Q: The target is the 50S ribosomal protein L7ae from Nitrososphaerota: MWIKMSKVLEQVIKDSLSTKKCKIGGIAVLRSVKDSKLIVCSESLPVDTKNKITESAKSLNIPIYNFANTSMELGRFCKKPFKISVISIDNTSDSDISGVLEEINKEDDVKHG

The starting design is a 76-residue minibinder: QEEEELTEEAIEKAIRIFRNKLQSYGVNPETARKKLEKFREQIRKIKTIEDLEQFLEQFIDEIMIELEERRRRANG

Modelled complex:
Amino acid sequence: MWIKMSKVLEQVIKDSLSTKKCKIGGIAVLRSVKDSKLIVCSESLPVDTKNKITESAKSLNIPIYNFANTSMELGRFCKKPFKISVISIDNTSDSDISGVLEEINKEDDVKHG
Amino acid sequence: QEEEELTEEAIEKAIRIFRNKLQSYGVNPETARKKLEKFREQIRKIKTIEDLEQFLEQFIDEIMIELEERRRRANG
């Protein structure tokens, strides 16, 4: 069910933070884009850094989710007492993150045929 | 006796890592003192080693971006 996308995203991020299968921060994410399976950007991420991450992610076909709120709200969404400007999810062995990626690809497949 | 609890050793290690990063970036002493004070203040909200490690990573990253932007604009 696609309408549960934000709940799945929340769980994937929470699991990634607790297992340390993630990177947080613009510099850390930018340096590790090639290892990322999903990148979540807040609106607070500085434009120059976001542009660099976006360009690298597009060339590597790594999906970016634009979180429609500030880094303070993204931190709160992740249940952390600190801001998160951007977070990358490094591991896709979790069935939840695979489901998110598959739903994105399924939309493309339906259009294609 | 939870392994998630912060230890004084973990806090001291995080402060040392943060201080060393500021020194390597050439931050003047007064600015470094203010950043360290802010860092120590925010640590009080953090209760687990997991959160401390993640906070350290995010806080350092945010500071380094800020300092890099200032350096670039100052030099043209």

How does it sit on the target?

A: It binds through its third helix, according to the model. All structures and binding effects here are computed rather than measured.

At one end, the binder's D51 and E53 form salt bridges with the target's K80 and K20. Q54 hydrogen-bonds to the target's K80 and L17 backbone, and joins D51 and F55 against the target's F82. Midway, E57 and Q58 rest on the target's I24, while D61 hydrogen-bonds to the target backbone at G26, I27 and A28. Farther along, I65 covers the target's G26, I27 and P46, and R72 pairs with the target's D48. This design is our first reference.

Q: Does L56I weaken or strengthen the binder's modelled association with the target?

A: It is predicted to do neither. Although position 56 is in the binding helix, neither leucine nor isoleucine makes lasting contact with the target. The reference keeps leucine.

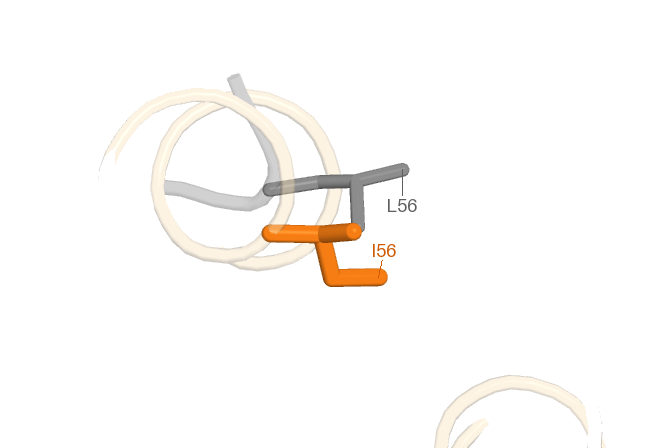
L56I, with no target residue near enough to draw; close-ups show old side chains in gray, new ones in orange and target residues in blue. Here and below, any dashes link polar atoms that lie close in one sampled model; the text goes by what most predictions agree on, which may be fewer bonds.

Q: Is predicted binding preserved, improved or reduced following F55L, D61I and E62L?

A: Greatly reduced, in the model, and the mutant cannot be placed reliably. F55 lay against the target's F82, D61 bonded to the target's G26–A28 backbone, and E62 only grazed the target's K83. Leucine lacks an aromatic ring and isoleucine cannot accept hydrogen bonds, so either loss could matter. All three mutations are dropped.

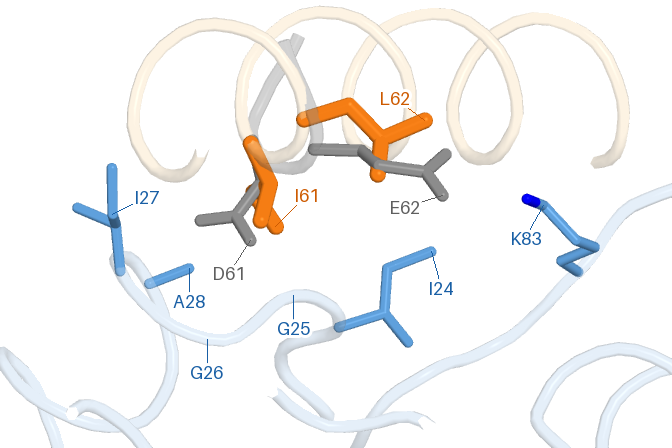
D61I and E62L, overlaid on the reference pose, beside the target's I24–A28 and K83.

Q: Verdict on E57R?

A: Predicted to be detrimental, with no dependable binding pose. E57 rested on the target's I24. Arginine may bring an unwelcome positive charge near the target's K23, though that is an inference. Glutamate stays.

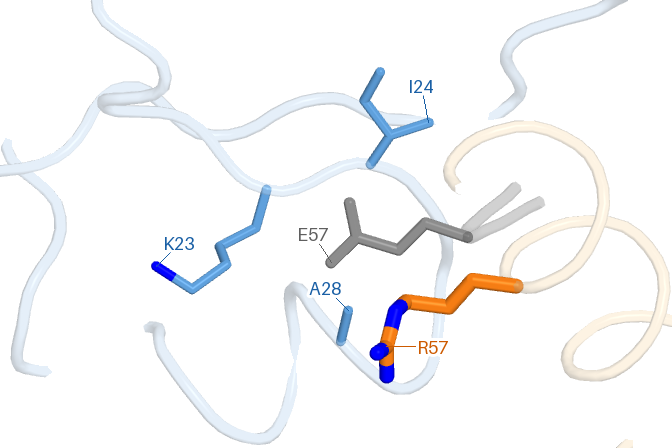
E57R with the target's K23, I24 and A28.

Q: Is the E5P mutant predicted to bind more weakly than the reference, or more strongly?

A: Probably neither; the predictions are roughly equal. Position 5 is in a loop and stays off the target either way. Elsewhere, D51 settles against the target's K80 and Q58 loses touch with the target's K83, to no net effect. The reference stands.

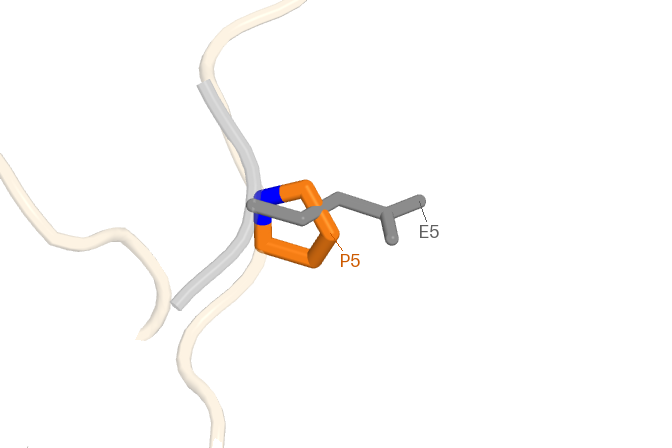
E5P, with no target residue close enough to show.

Q: Does Q58V weaken or strengthen the computed association?

A: It strengthens the predicted association. Glutamine touched the target's I24 and K83 and hydrogen-bonded to its S85 backbone. Valine keeps only the I24 contact. A compact, nonpolar side chain plausibly suits that hydrophobic neighbor well enough to outweigh the lost bond. This mutant becomes the reference.

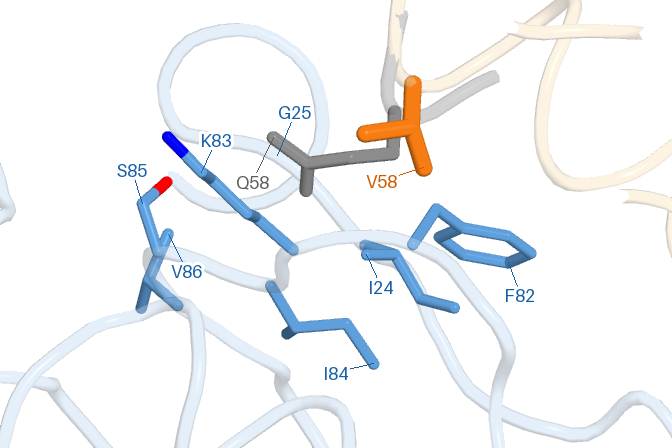
Q58V among the target's I24, F82, K83 and S85.

Q: Is predicted binding preserved, improved or reduced with K45W, I46A and V58M?

A: Sharply reduced, by the model's account, leaving no convincing pose. The binder's I46 leaned on the target's P81, which K45 just brushed, and V58 met the target's I24. Alanine may be too short to reach, or tryptophan or methionine too large to fit, but the effects cannot be separated. None is kept.

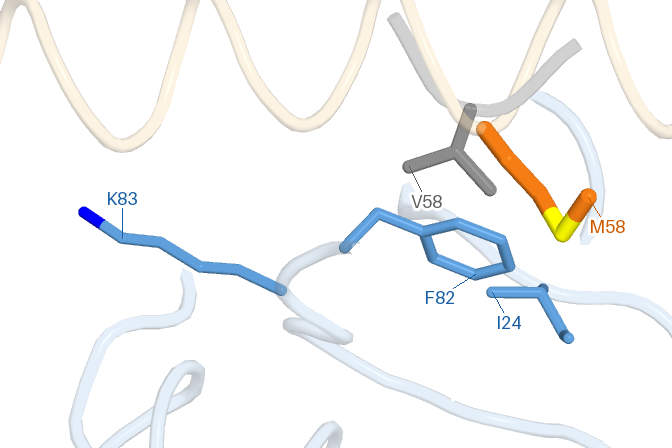
V58M near the target's I24, F82 and K83.

Q: Verdict on Q54E, F55T, D61E and E69L?

A: Highly detrimental in the prediction, and the pose becomes uncertain. Q54 bonded to the target's K80 and, with F55, pressed against its F82; threonine offers much less surface there. Glutamate keeps D61's charge, but its extra carbon may misplace the carboxylate against the target backbone. Any relief from removing E69's charge near the target's D48 does not compensate. The reference is unchanged.

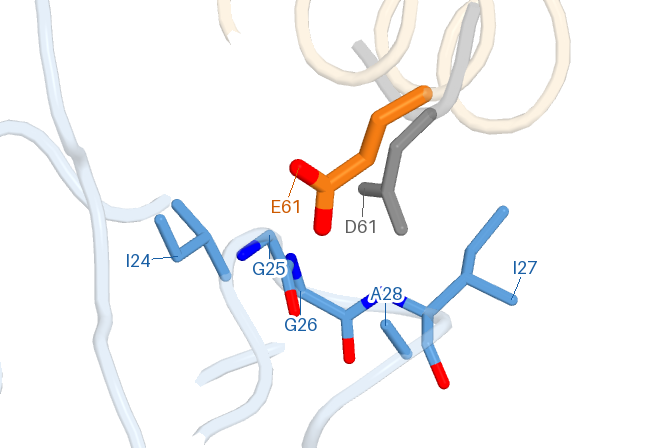
D61E, superimposed on the reference pose, with the target's I24–A28.

Q: Would the mutant with F55N, D61A, E62N and I65V be expected to bind more weakly or more strongly?

A: Much more weakly, the model suggests, and no trustworthy pose emerges. It gives up the ring against the target's F82 and the carboxylate at the target's G26–A28, and trims the side chain covering G26 and I27. Those losses seem likelier causes than the change at 62, whose contact with the target's K83 was faint. The set is discarded.

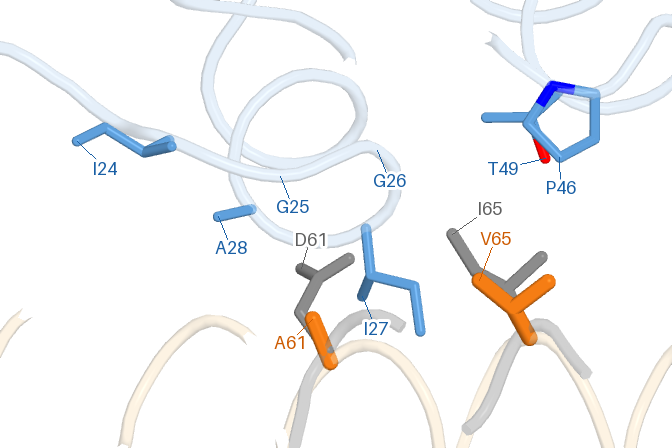
D61A and I65V, laid over the reference pose, near the target's G26, I27, A28 and P46.

Q: Does R72M weaken or strengthen the predicted association?

A: Neither, as modelled. The salt bridge to the target's D48 gives way to a glancing methionine contact. Salt bridges at an interface's edge often contribute little because water competes for both charges, which may apply here. The reference retains arginine.

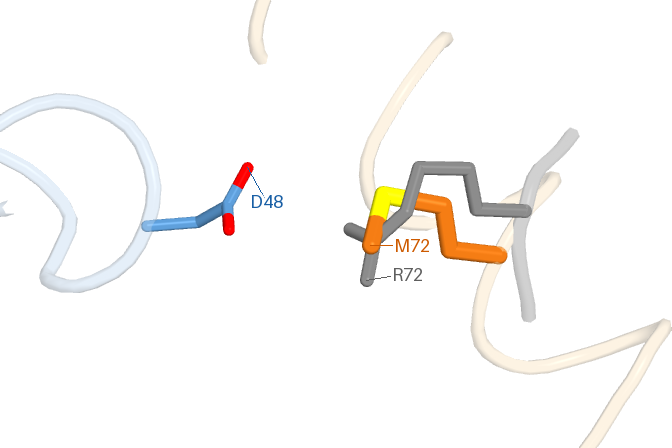
R72M opposite the target's D48.

Q: Is modelled binding preserved, improved or reduced following E50Q?

A: Preserved, in the prediction. Glutamate skimmed the target's L17 and K80, whereas glutamine hydrogen-bonds to the L17 backbone. The new bond brings no clear benefit, so E50 stays.

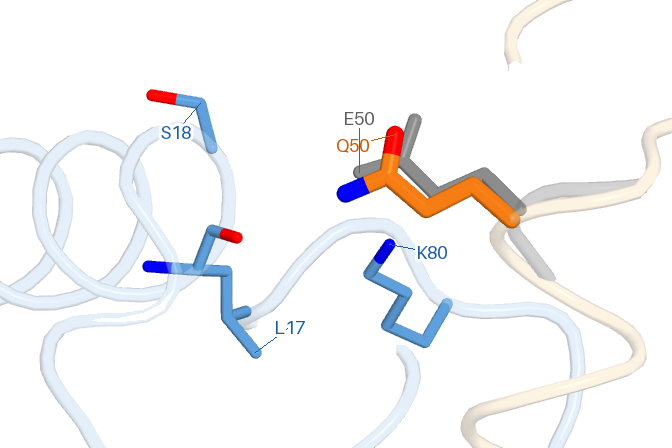
E50Q with the target's L17, S18 and K80.

Q: Verdict on D61H, I65V, E69D and R72L?

A: Predicted to be very detrimental, with no reliable placement. Histidine puts a bulky ring where aspartate met the target's G26–A28 backbone, and valine shortens the neighboring hydrophobic contact. Position 69, near the target's D48, stays acidic. Since R72M shed the D48 salt bridge without apparent cost, suspicion falls mainly on 61 and 65. Nothing carries forward.

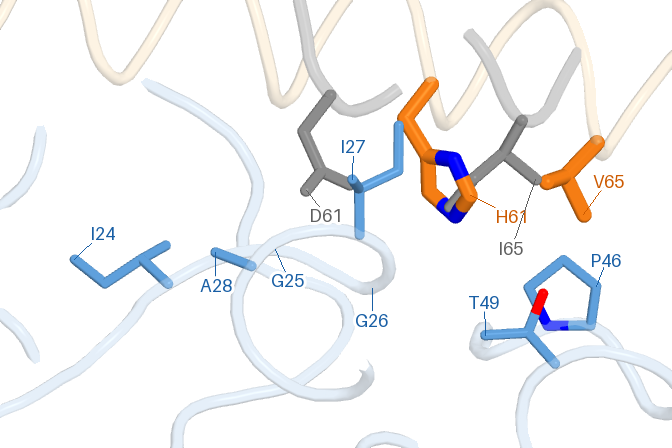
D61H and I65V beside the target's G26, I27, A28 and P46.

Q: Would N28L, K38E and G76Q together make predicted binding weaker or stronger?

A: Stronger, the model suggests. Positions 28 and 76 are in loops and 38 is in the second helix, and none touches the target steadily before or after. The contacts do not explain the gain, and no single mutation can be credited. All three join Q58V in the new reference.

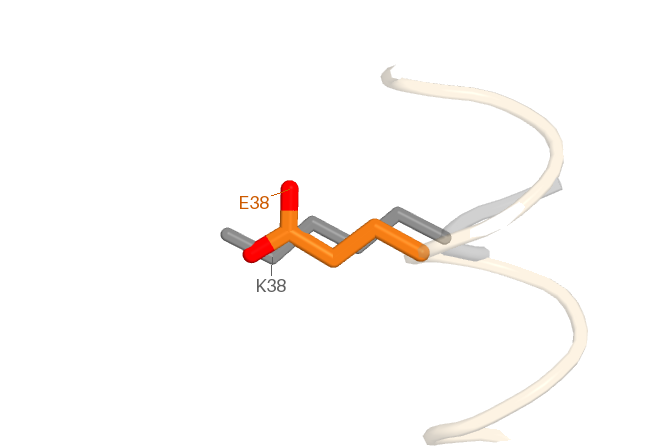
K38E, with no target residue within drawing range.

Q: Do E50L, Q54K and E62Q weaken or strengthen the modelled association?

A: They weaken it greatly in the prediction. Lysine at 54 still lies against the target's F82, but the hydrogen bond to the target's K80 is gone, and two positive charges may now repel. L50 brushes the target's L17 and K20 as glutamate did, while Q62 loses a faint contact with the target's K83. D51 also shifts its packing from the target's P81 to K80. Q54K is the leading suspect, though not isolated, and the reference stands.

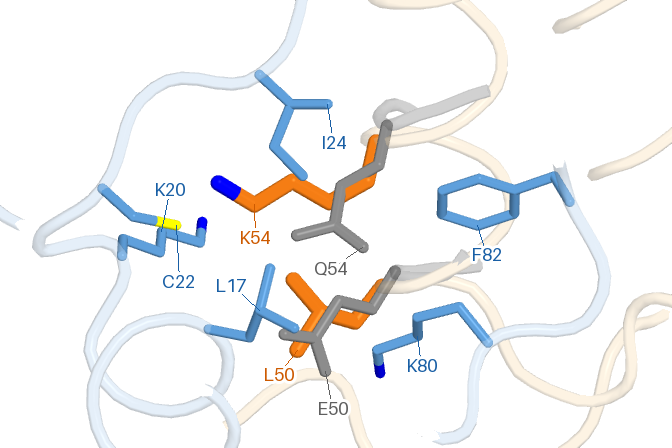
Q54K and E50L among the target's L17, K20, K80 and F82.

Q: Is predicted binding preserved, improved or reduced following L22M, E37I, E57P and R70E?

A: Improved, as computed. These positions span all three helices, and none has a persistent target contact before or after. That includes 57, which no longer rests on the target's I24 in the reference. Proline usually strains a helix, yet is tolerated in this combination, and unlike arginine it adds no positive charge. The contacts leave the gain unexplained. All four enter the reference.

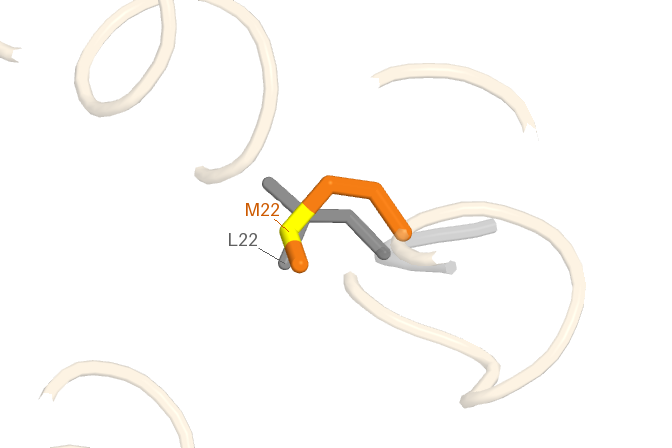
L22M, with no target residue nearby to display.

Q: Verdict on I46K, D61E and I65K?

A: Severely detrimental in the model, which finds no credible pose. Lysines replace the isoleucines that met the target's P81 and its G26, I27 and P46, putting charge against nonpolar surfaces. D61E again lengthens the side chain that bonded to the target backbone. Any of these could be responsible, and none is adopted.

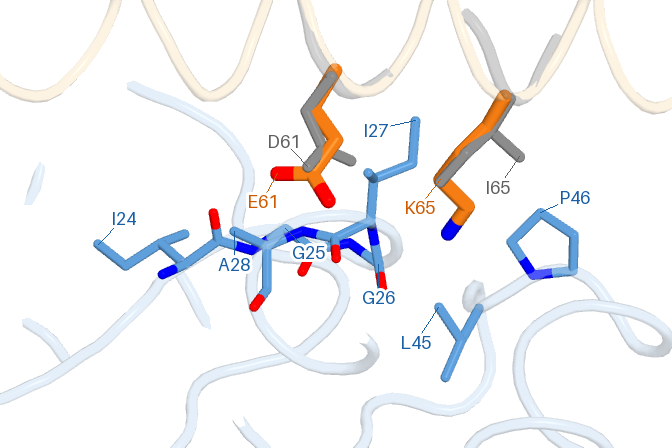
D61E and I65K, placed on the reference pose, with the target's I24–A28 and P46.

Q: Is the mutant with K45I, I46K, Q54F and R72Y predicted to bind more weakly or more strongly?

A: Far more weakly, most likely, and its predicted position is uncertain. Phenylalanine cannot make Q54's hydrogen bond to the target's K80, and lysine probably suits the target's P81 less well than I46 did. K45's light touch on P81 and R72's bridge to the target's D48 seem smaller things to lose. The reference holds.

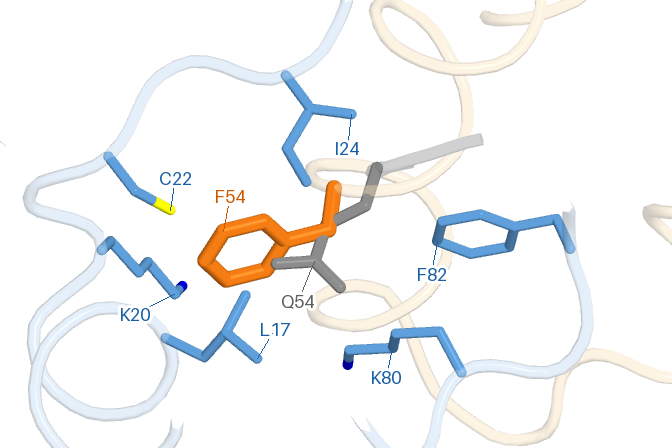
Q54F surrounded by the target's L17, K20, I24, K80 and F82.

Q: Do R19E, I49L, E53K and E62D weaken or strengthen the computed association?

A: They weaken the predicted association. Positions 19, 49 and 53 have no lasting target contact in either the reference or the mutant. E62 grazed the target's K83 and S85, while the shorter aspartate reaches only S85. Such small contact changes explain little, though E53K could be unfavorable near the target's K20, its partner in the starting design. These mutations are left behind.

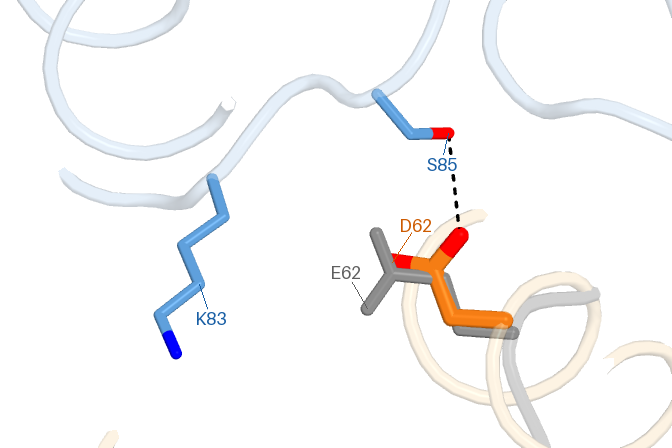
E62D near the target's K83 and S85.

Q: Is modelled binding preserved, improved or reduced with E50K, D51N, F55L and E69S?

A: Heavily reduced in the prediction, with no secure pose. D51N removes the charge paired with the target's K80, and E50K adds a positive one near the target's K20. F55L takes the ring away from the target's F82, and E69S shortens a side chain resting on its P46. The blame may be shared, and none is retained.

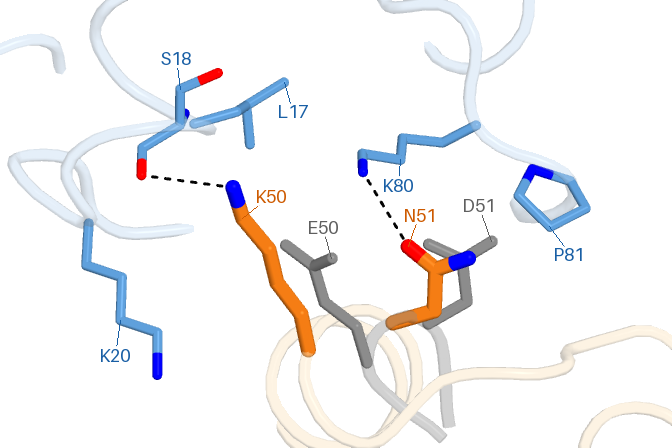
D51N and E50K with the target's L17, K20, K80 and P81.

Q: Would the E8P mutant be expected to bind more weakly or more strongly?

A: Probably neither; it is modelled as about equal. Position 8, early in the first helix, stays clear of the target with either residue. The reference keeps glutamate.

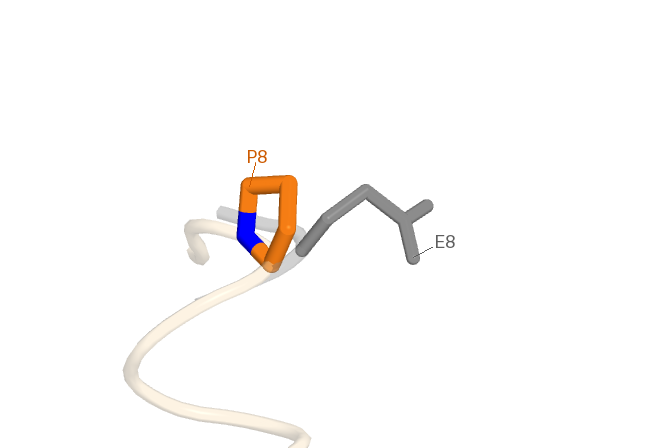
E8P, with no target residue close enough to appear.

Q: Which design is best overall?

A: The one carrying L22M, N28L, E37I, K38E, E57P, Q58V, R70E and G76Q: QEEEELTEEAIEKAIRIFRNKMQSYGVLPETARKKLIEFREQIRKIKTIEDLEQFLPVFIDEIMIELEEERRRANQ

It is predicted to bind far better than the starting design, with a confidently modelled interface. Of its mutations, only Q58V touches the target steadily.

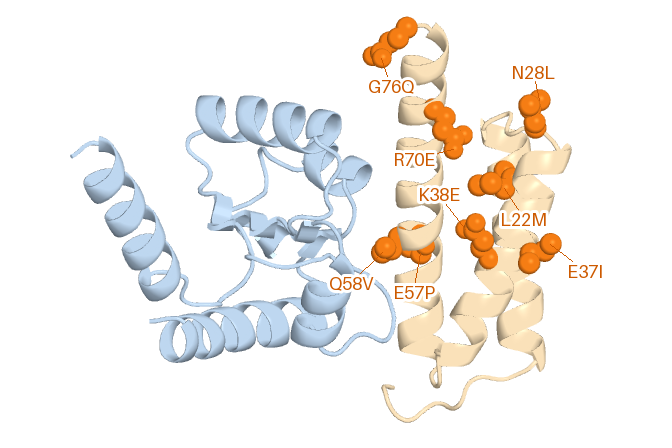
The final complex, with the target in pale blue, the binder in pale orange and side chains that differ from the start as orange spheres.

Q: What does this target want from a binder?

A: The predictions favor a helix with aspartate at 61, hydrogen-bonding to the target's G26–A28 backbone. Around it they favor nonpolar side chains: a compact V58 against the target's I24 and F82, M64 against its I27, and I65 over its G26, I27 and P46. At the target's K80–F82 loop, they favor an acidic D51 and a hydrogen-bonding Q54 for K80, an aromatic F55 for F82, and a hydrophobic I46 for P81. At the far end, E69 rests on the target's P46, and R72's salt bridge appears dispensable.

Every mutant altering 46, 51, 54, 55, 61 or 65 fares far worse in the predictions, though always with other mutations present, so each position's importance is inferred. The modelled results argue against replacing D61, even with glutamate, against shrinking or charging the hydrophobic contacts, and against adding positive charge near the target's lysines.